The target is an S1 motif domain-containing protein from bacteria.

Target sequence: MSSEEMNKRSIEEEPENVEFSEGDEVQIKVDQFTDLGIKAIINNKYYGLVYNNDIYKDLEIGDETTAYIKKIRDDNRIDLSLRKIGYGRIEDAKEKILKTLKNEGGFLALNDNSSPEEIKEKLEMSKGSFKKAIGGLYKERIIDITDKGIKIK

Starting binder sequence: QNPLARQIIRIWRKMDPEERREAIRQAREVLRAGLRGRSLFQKILNIFRHVRYRYRRRRRRRRRRRRRQ

This is the structural model for those sequences.
């Protein structure tokens, strides 16, 4: 039995309050592998998860690296990213928008002027990512952008 | 293309034959259980990471012993 196991008893899985915001830079230590990704310890205080889709380098249990707060869930569970938030995600945003458009019959009542809350509620993405993604899809001639919303061409 | 498959292949290429045999043995159990699609890739990726970690830890212990000579 190691002192590491004693230390883990103080690590919070679902903390009542977290001192972090989306985008904050944190230090993590890889704690264990899971089917969903890598579970890590943030600043020796909280657990967080890096999902498999966000892992693009080899990580080993015990490795320490910089990560970023990706999302603090409603139950205060913490999702992590190995890269700064908002960078390198535009292709994922395009796919999500197209999938949602297909599910909604080819039209969404969202455009450049939609509020960040409307965009986050409907698509779970930032307005910045949304604007970059629809700009790309428009340039690719995959969608039209109108005052009433976006639609598949 | 498939980020899970890419990660599995990347780890596989770094494995030696002993690691590969164990990884395949465990992967067979997952296939026999009938897992498909994303769940299958997630399980295999987890298996490959565990096998690699266990064998690397074993080698680190052996390296420490040899260093004292």

Every structure and outcome here is a computed prediction, not a laboratory measurement.

## Trial 1

What happens on changing the starting binder's Tyr53 to Lys, in helix 3?

Result: Predicted affinity is lower, so the starting design remains the template, the best design so far. Tyr53 rests against the target's Phe33 and Ile61, whereas the lysine variant cannot be placed reliably. A flexible, charged side chain probably suits these nonpolar partners less well than a ring.

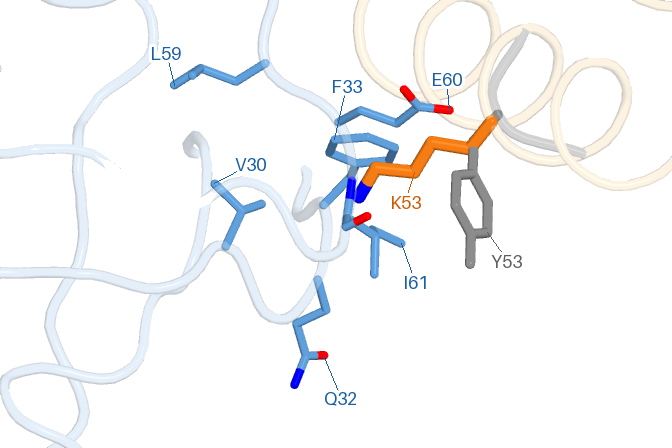
Tyr53 to Lys, overlaid on the template's pose, with the old side chain gray, the new one orange, and target residues including Phe33 and Ile61 blue. Each close-up shows one of several predicted models, with close polar atoms joined by dashes; the text follows the consensus of the predictions, so the two can differ.

## Trial 2

How does the binder fare with Gln1 to Met at its tip, Arg10 to Met in helix 1, and Gln42 to Asn and Asn46 to Leu in helix 3?

Result: The modelled interaction gets stronger, and this becomes the template. Met10 trades a salt bridge to the target's Asp58 for packing against Lys57 and Asp58. Position 42 leaves the target's Asp35 to hydrogen-bond with Asn52. Leu46 still lies against the target's Phe33, Thr34 and Asp35, without the old hydrogen bond to Asp35, and position 1 stays out of contact.

Elsewhere, binder Arg49 gains packing with target Ile38, while binder Lys43 and Tyr53 lose theirs with target Asp35 and Phe33, respectively. Leucine may suit the aromatic surface better than asparagine, but no single substitution can be credited.

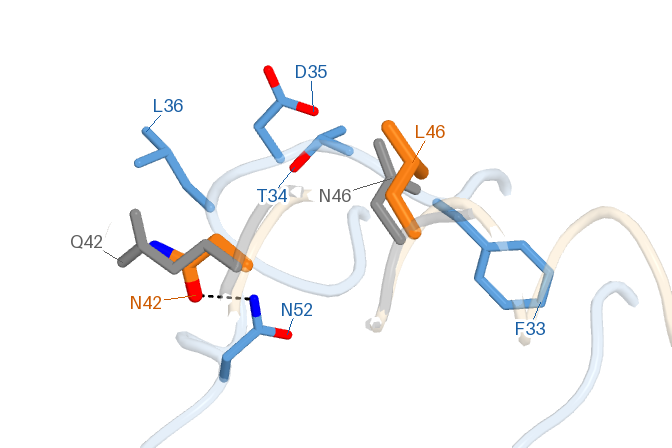
Asn46 to Leu and Gln42 to Asn, with target Phe33, Thr34, Asp35 and Asn52.

## Trial 3

What follows from changing His50 to Gln in the binder's helix 3?

Result: Predicted affinity increases, and Gln50 joins the template. Both side chains lean on the target's Phe33, so the contacts do not explain the gain.

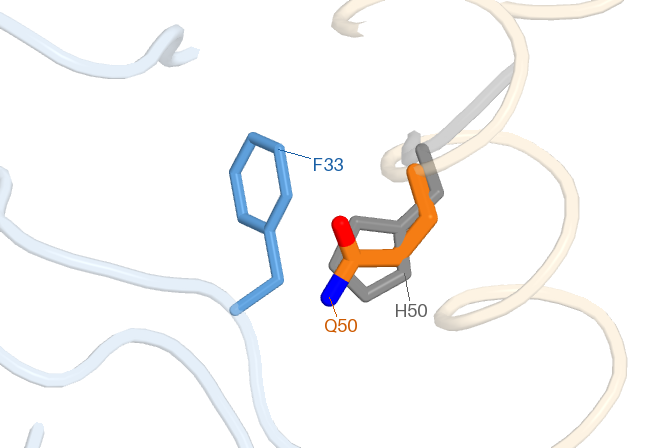
His50 to Gln beside target Phe33.

## Trial 4

What if helix 3 takes Leu45 to Pro, Leu46 to Tyr, Gln50 to Arg and Arg56 to Phe?

Result: Predicted binding is greatly reduced, and the template stays. In the template, Leu45 meets target Asn52, Leu46 and Gln50 meet target Phe33, and Arg56 forms a salt bridge with target Glu60. The variant has no dependable bound arrangement. Proline tends to disrupt helices and phenylalanine cannot form a salt bridge, so either could contribute.

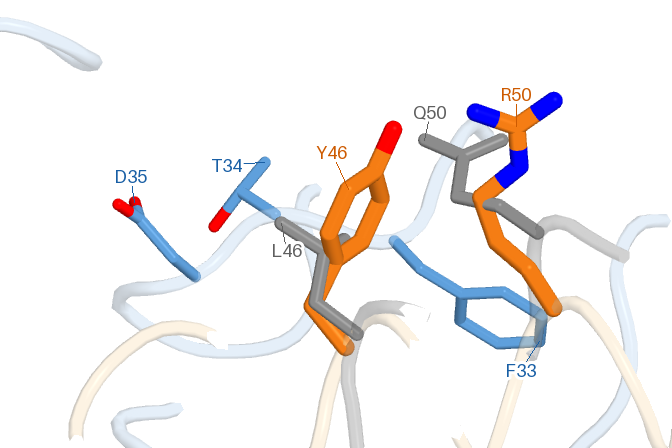
Leu46 to Tyr and Gln50 to Arg, with target Phe33, Thr34 and Asp35.

## Trial 5

How does the binder respond to Tyr53 to His?

Result: The substitution is predicted to impair binding and is dropped. Histidine keeps tyrosine's contact with the target's Ile61, but its smaller, more polar ring may cover that nonpolar side chain less well.

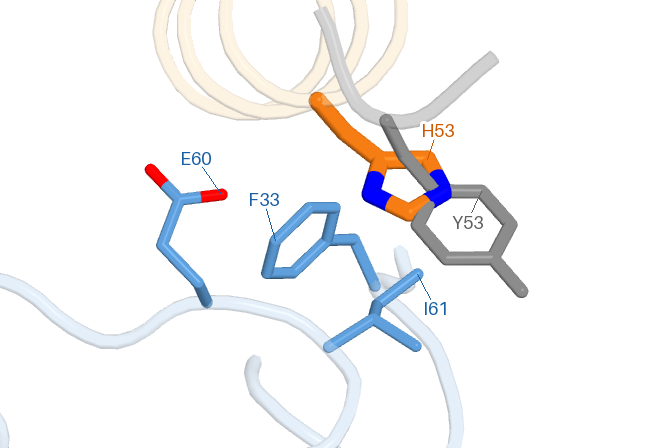
Tyr53 to His near target Phe33, Glu60 and Ile61.

## Trial 6

What comes of combining Gln7 to Tyr in helix 1 with Lys43 to His, Leu46 to Tyr and Arg56 to Asn in helix 3?

Result: Predicted affinity decreases sharply, so none is kept. The template's Gln7 hydrogen-bonds to the target backbone at Asn52 and Ile55, a fit that bulky tyrosine is unlikely to copy. Asn56 also lacks the charge that pairs with target Glu60, while Lys43 has only a marginal contact with target Asp35 to lose. The variant's placement is too uncertain to confirm a cause.

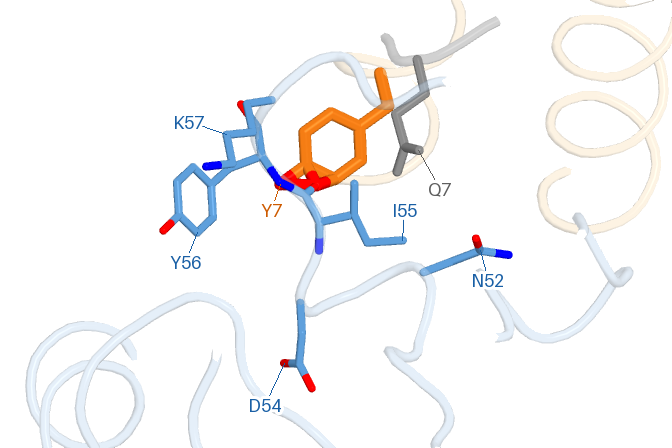
Gln7 to Tyr, with target Asn52, Ile55, Tyr56 and Lys57.

## Trial 7

What is the effect of Asp16 to Val, in a binder loop?

Result: Predicted binding is essentially unchanged, and the template keeps Asp16. Neither residue makes lasting contact with the target, which probably explains why losing the charge matters little.

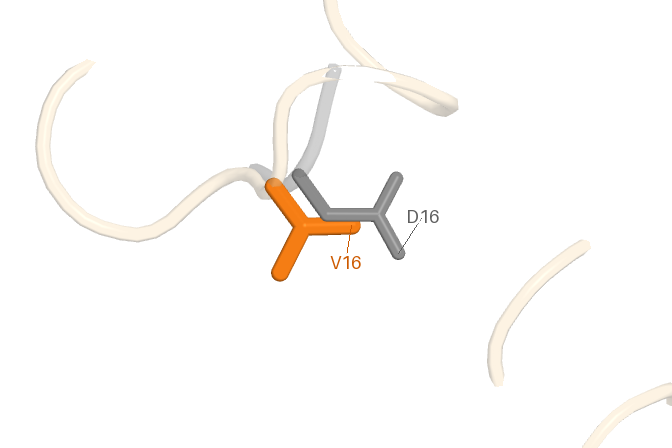
Asp16 to Val, with no target residue near enough to draw.

## Trial 8

How does helix 3 take to Arg38 to Ala, Leu45 to Met, Leu46 to Val and Tyr53 to Phe?

Result: The modelled interaction gets much weaker, and the template stands. Its Arg38 only grazes target Asn53, but Leu45, Leu46 and Tyr53 sit against the target's Asn52, the Phe33 to Asp35 stretch and Ile61, respectively. Their replacements are all nonpolar, so shape may matter as well as hydrophobicity, although no trustworthy complex emerges to show it.

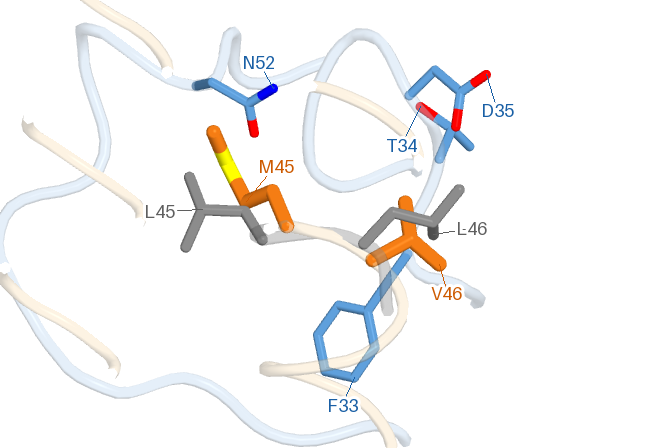
Leu46 to Val and Leu45 to Met, with target Phe33, Thr34, Asp35 and Asn52.

## Trial 9

What happens with Leu4 to Gly in helix 1, plus Leu46 to Gln, Gln50 to Asn and Arg52 to Thr in helix 3?

Result: Predicted affinity is far lower, and the variant is discarded. Its contacts are unresolved. Glycine removes the side chain that meets target Asn52, and both positions 46 and 50 change beside target Phe33. Threonine cannot replace binder Arg52's salt bridges to target Asp58 and Glu60. Any of these could be responsible.

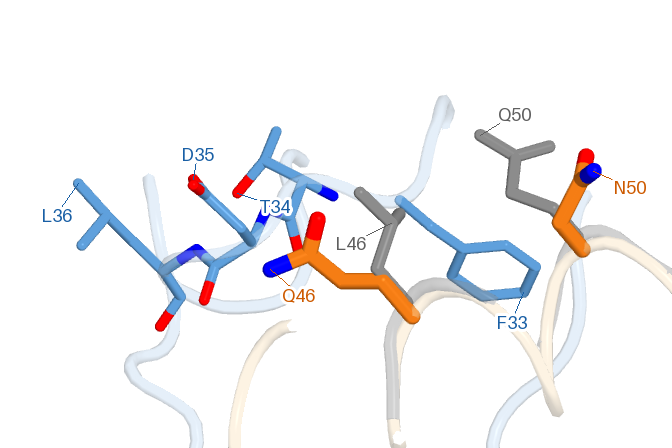
Leu46 to Gln and Gln50 to Asn, overlaid on the template's pose near target Phe33, Thr34 and Asp35.

## Trial 10

What happens with Leu4 to Val in helix 1, plus Arg38 to Gln, Phe41 to Arg and Arg68 to Gln in helix 3?

Result: Predicted binding is improved, and all four enter the template. Val4 lies against target Asn52 as leucine does, position 38 still only brushes target Asn53, and positions 41 and 68 have no stable target partner before or after. The contacts leave this gain unexplained.

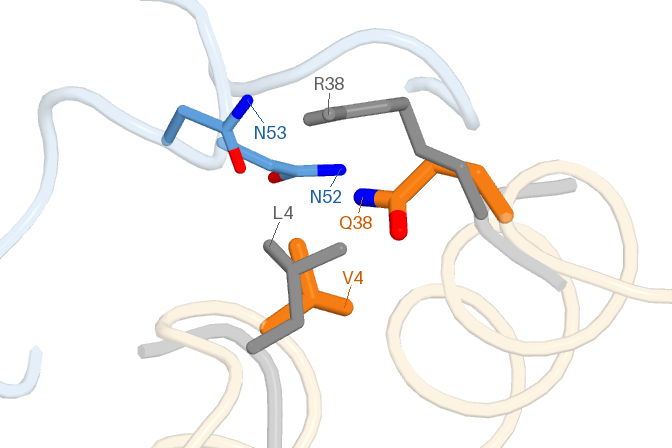
Leu4 to Val and Arg38 to Gln, with target Asn52 and Asn53.

## Trial 11

What does Asn42 to Tyr do in the binder's helix 3?

Result: Predicted affinity decreases, so Asn42 stays. Tyrosine replaces the hydrogen bond to target Asn52 with packing, and binder Lys43 gains a salt bridge to target Asp35. The small amide's hydrogen bond appears to be worth more than these new contacts.

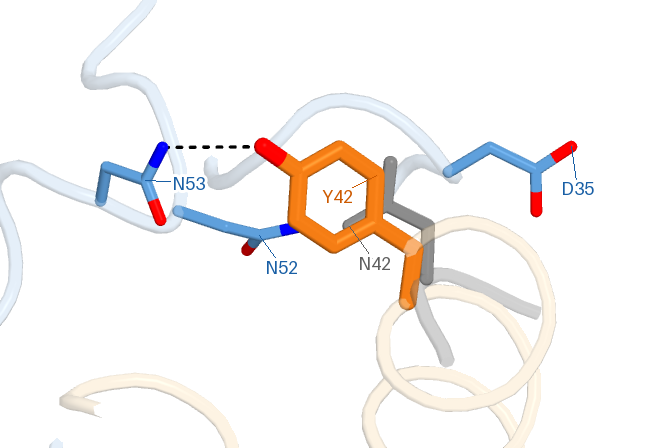
Asn42 to Tyr near target Asp35, Asn52 and Asn53.

## Trial 12

How does the binder fare with Pro3 to Lys in helix 1 and Gln38 to Leu, Leu45 to Val and Arg52 to Tyr in helix 3?

Result: The set is predicted to impair binding severely and is not adopted. The template's Pro3 and Gln38 merely skim target Asn53. Likelier causes are the shorter side chain at 45, beside target Asn52, and the lost charge at 52, facing target Asp58 and Glu60. Where the variant sits is unclear.

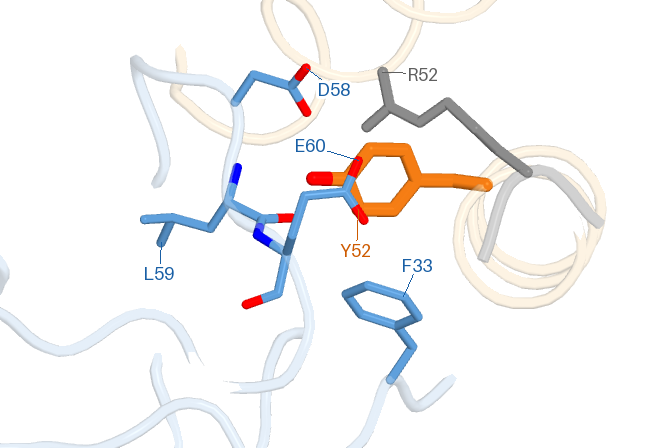
Arg52 to Tyr, overlaid on the template's pose near target Phe33, Asp58 and Glu60.

## Trial 13

What if Ile11 to Pro in helix 1 accompanies Asn42 to Gln, Leu45 to Val and Leu46 to Lys in helix 3?

Result: Predicted binding is strongly reduced, leaving the template as it is. The variant finds no well-defined position. Ile11 hardly reaches target Asp58, but proline could distort its helix. The other substitutions reshape partners of target Asn52 and put a charge where leucine meets target Phe33, so the cause cannot be singled out.

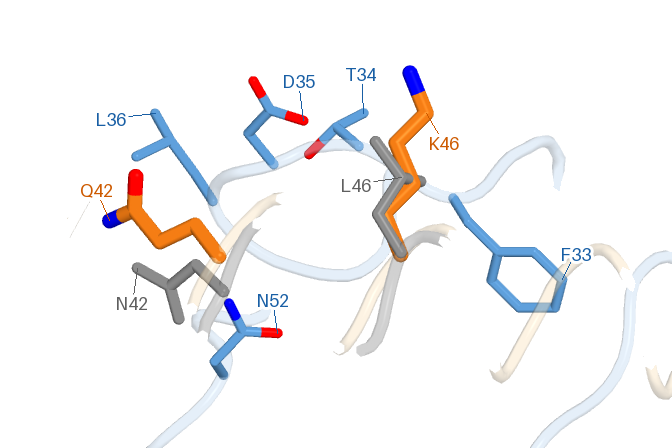
Leu46 to Lys and Asn42 to Gln, with target Phe33, Thr34, Asp35 and Asn52.

## Trial 14

What follows from Arg41 to Leu, Tyr53 to His, Tyr55 to Gln and Arg67 to Gln, all in helix 3?

Result: The modelled interaction gets weaker, and the template is retained. Of these positions, only 53 consistently touches the target, at Ile61, with either ring. The loss agrees with trial 5, though the other substitutions may contribute.

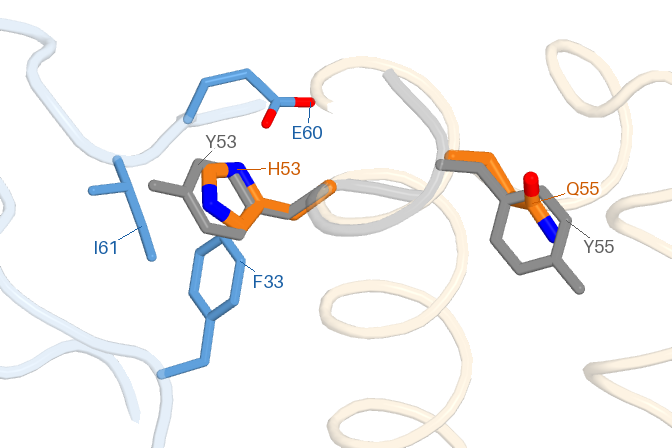
Tyr53 to His and Tyr55 to Gln, with target Phe33, Glu60 and Ile61.

## Trial 15

What does the binder substitution Arg52 to Tyr do by itself?

Result: Predicted affinity is much lower, so Arg52 remains. Arginine forms salt bridges with target Asp58 and Glu60, while tyrosine holds no lasting contact. Binder Tyr53 regains packing with target Phe33 without making up the difference. This isolated change suggests that the acidic loop favors a long, positively charged partner here.

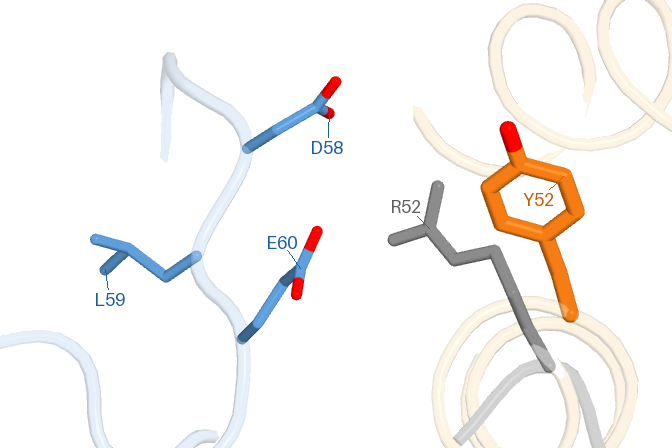
Arg52 to Tyr, with target Asp58, Leu59 and Glu60.

## Trial 16

How do Gln7 to Arg and Lys14 to Asn in helix 1 combine with Asn42 to Asp and Arg52 to Gln in helix 3?

Result: Predicted affinity decreases steeply, and the template holds. Arg7 shifts from the target's Asn52 and Ile55 to Tyr56 and Lys57, hydrogen-bonding to the Tyr56 backbone and adding a salt bridge to Asp58. Asp42 keeps the hydrogen bond to target Asn52, and binder Arg60 pairs with target Glu60. However, positions 14 and 52 lose their salt bridges, and Met10 comes off target Asp58. Given trial 15, losing Arg52 is a plausible major cost.

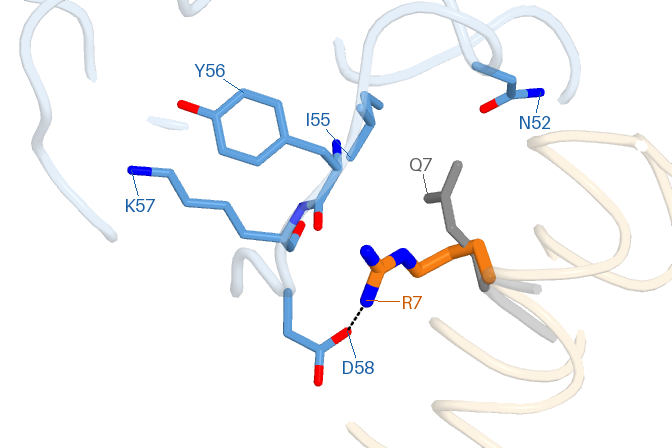
Gln7 to Arg, with target Asn52, Ile55, Tyr56, Lys57 and Asp58.

## Trial 17

What comes of Lys14 to Arg in helix 1 with Leu46 to Phe, Tyr53 to His and Arg57 to Glu in helix 3?

Result: Predicted affinity is higher, making this the template. Arg14 preserves the salt bridge to target Asp58. Phe46 covers the target's Phe33 and Thr34 but leaves Asp35, which now forms a salt bridge with binder Lys43. His53 stays on target Ile61, and position 57 remains without a stable partner.

Aromatic packing at 46 may help, though it is not tested alone. Since His53 by itself lowers predicted affinity in trial 5, the other substitutions may be offsetting its cost.

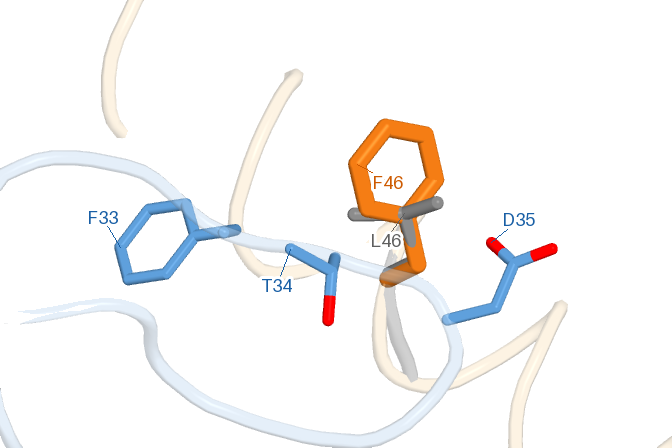
Leu46 to Phe beside target Phe33, Thr34 and Asp35.

## Trial 18

What is the effect of Lys43 to Met in the binder's helix 3?

Result: Predicted binding is about the same, and Lys43 is kept. Methionine exchanges the salt bridge with target Asp35 for packing against that residue, suggesting that this charge pair is dispensable.

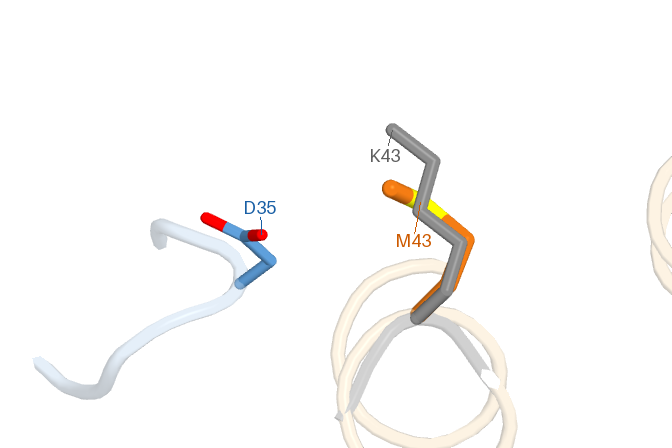
Lys43 to Met beside target Asp35.

## Trial 19

What if Pro3 to Ser and Met10 to Tyr in helix 1 join Arg52 to Asn and Arg56 to Tyr in helix 3?

Result: The modelled interaction gets far weaker, and the template is unchanged. Its Arg52 and Arg56 pair with target Asp58 and Glu60, so removing both charges is a likely cause. Tyr10 could also disturb the packing against target Lys57 and Asp58, but the variant's contacts cannot be read reliably.

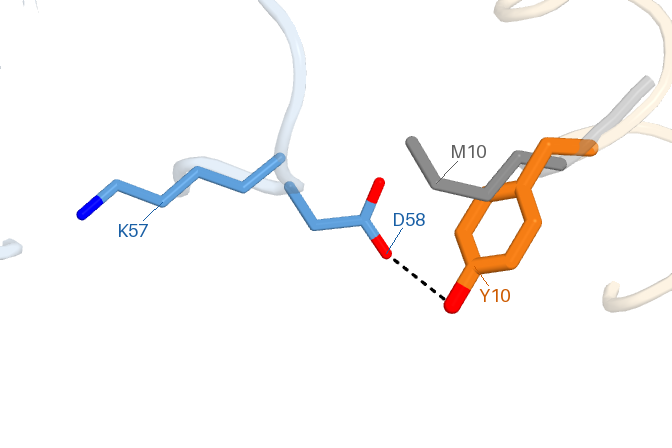
Met10 to Tyr, with target Lys57 and Asp58.

## What the predictions favor

The best design comes from trial 17, with much higher predicted affinity than the start and a confidently modelled interface.

Final binder sequence: MNPVARQIIMIWRRMDPEERREAIRQAREVLRAGLRGQSLRNKILFIFRQVRHRYRERRRRRRRRRRQQ

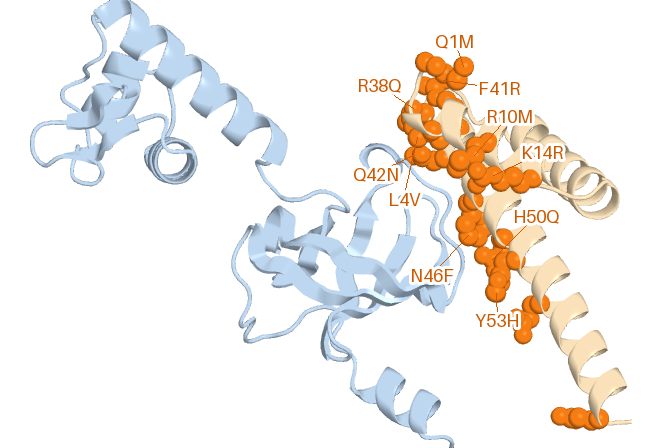
The final complex, with the target pale blue, the binder pale orange and side chains that differ from the start as orange spheres.

The predictions favor positive side chains facing the target's acidic loop: binder Arg14 and Arg52 pair with Asp58, and Arg56 with Glu60. The evidence is clearest for Arg52. Not every salt bridge is needed, since methionine serves at position 10 and is tolerated at 43.

Around the target's Phe33, Ile38 and Ile61, they favor packing from binder Phe46, Arg49 and a ring at 53, where tyrosine beats histidine and lysine in direct comparisons. Glutamine is preferred to histidine at 50. Leucine and phenylalanine at 46 both appear in improved designs, though always with other substitutions.

At the target's Asn52, they favor amides for hydrogen bonding, binder Gln7 to the backbone and Asn42 alongside, with nonpolar Val4 and Leu45 supplying packing.

The predictions argue most directly against tyrosine at binder positions 42 and 52 and lysine at 53. Prolines within helices and simultaneous changes to Leu45 and position 46 also look risky, although that evidence comes only from combined substitutions.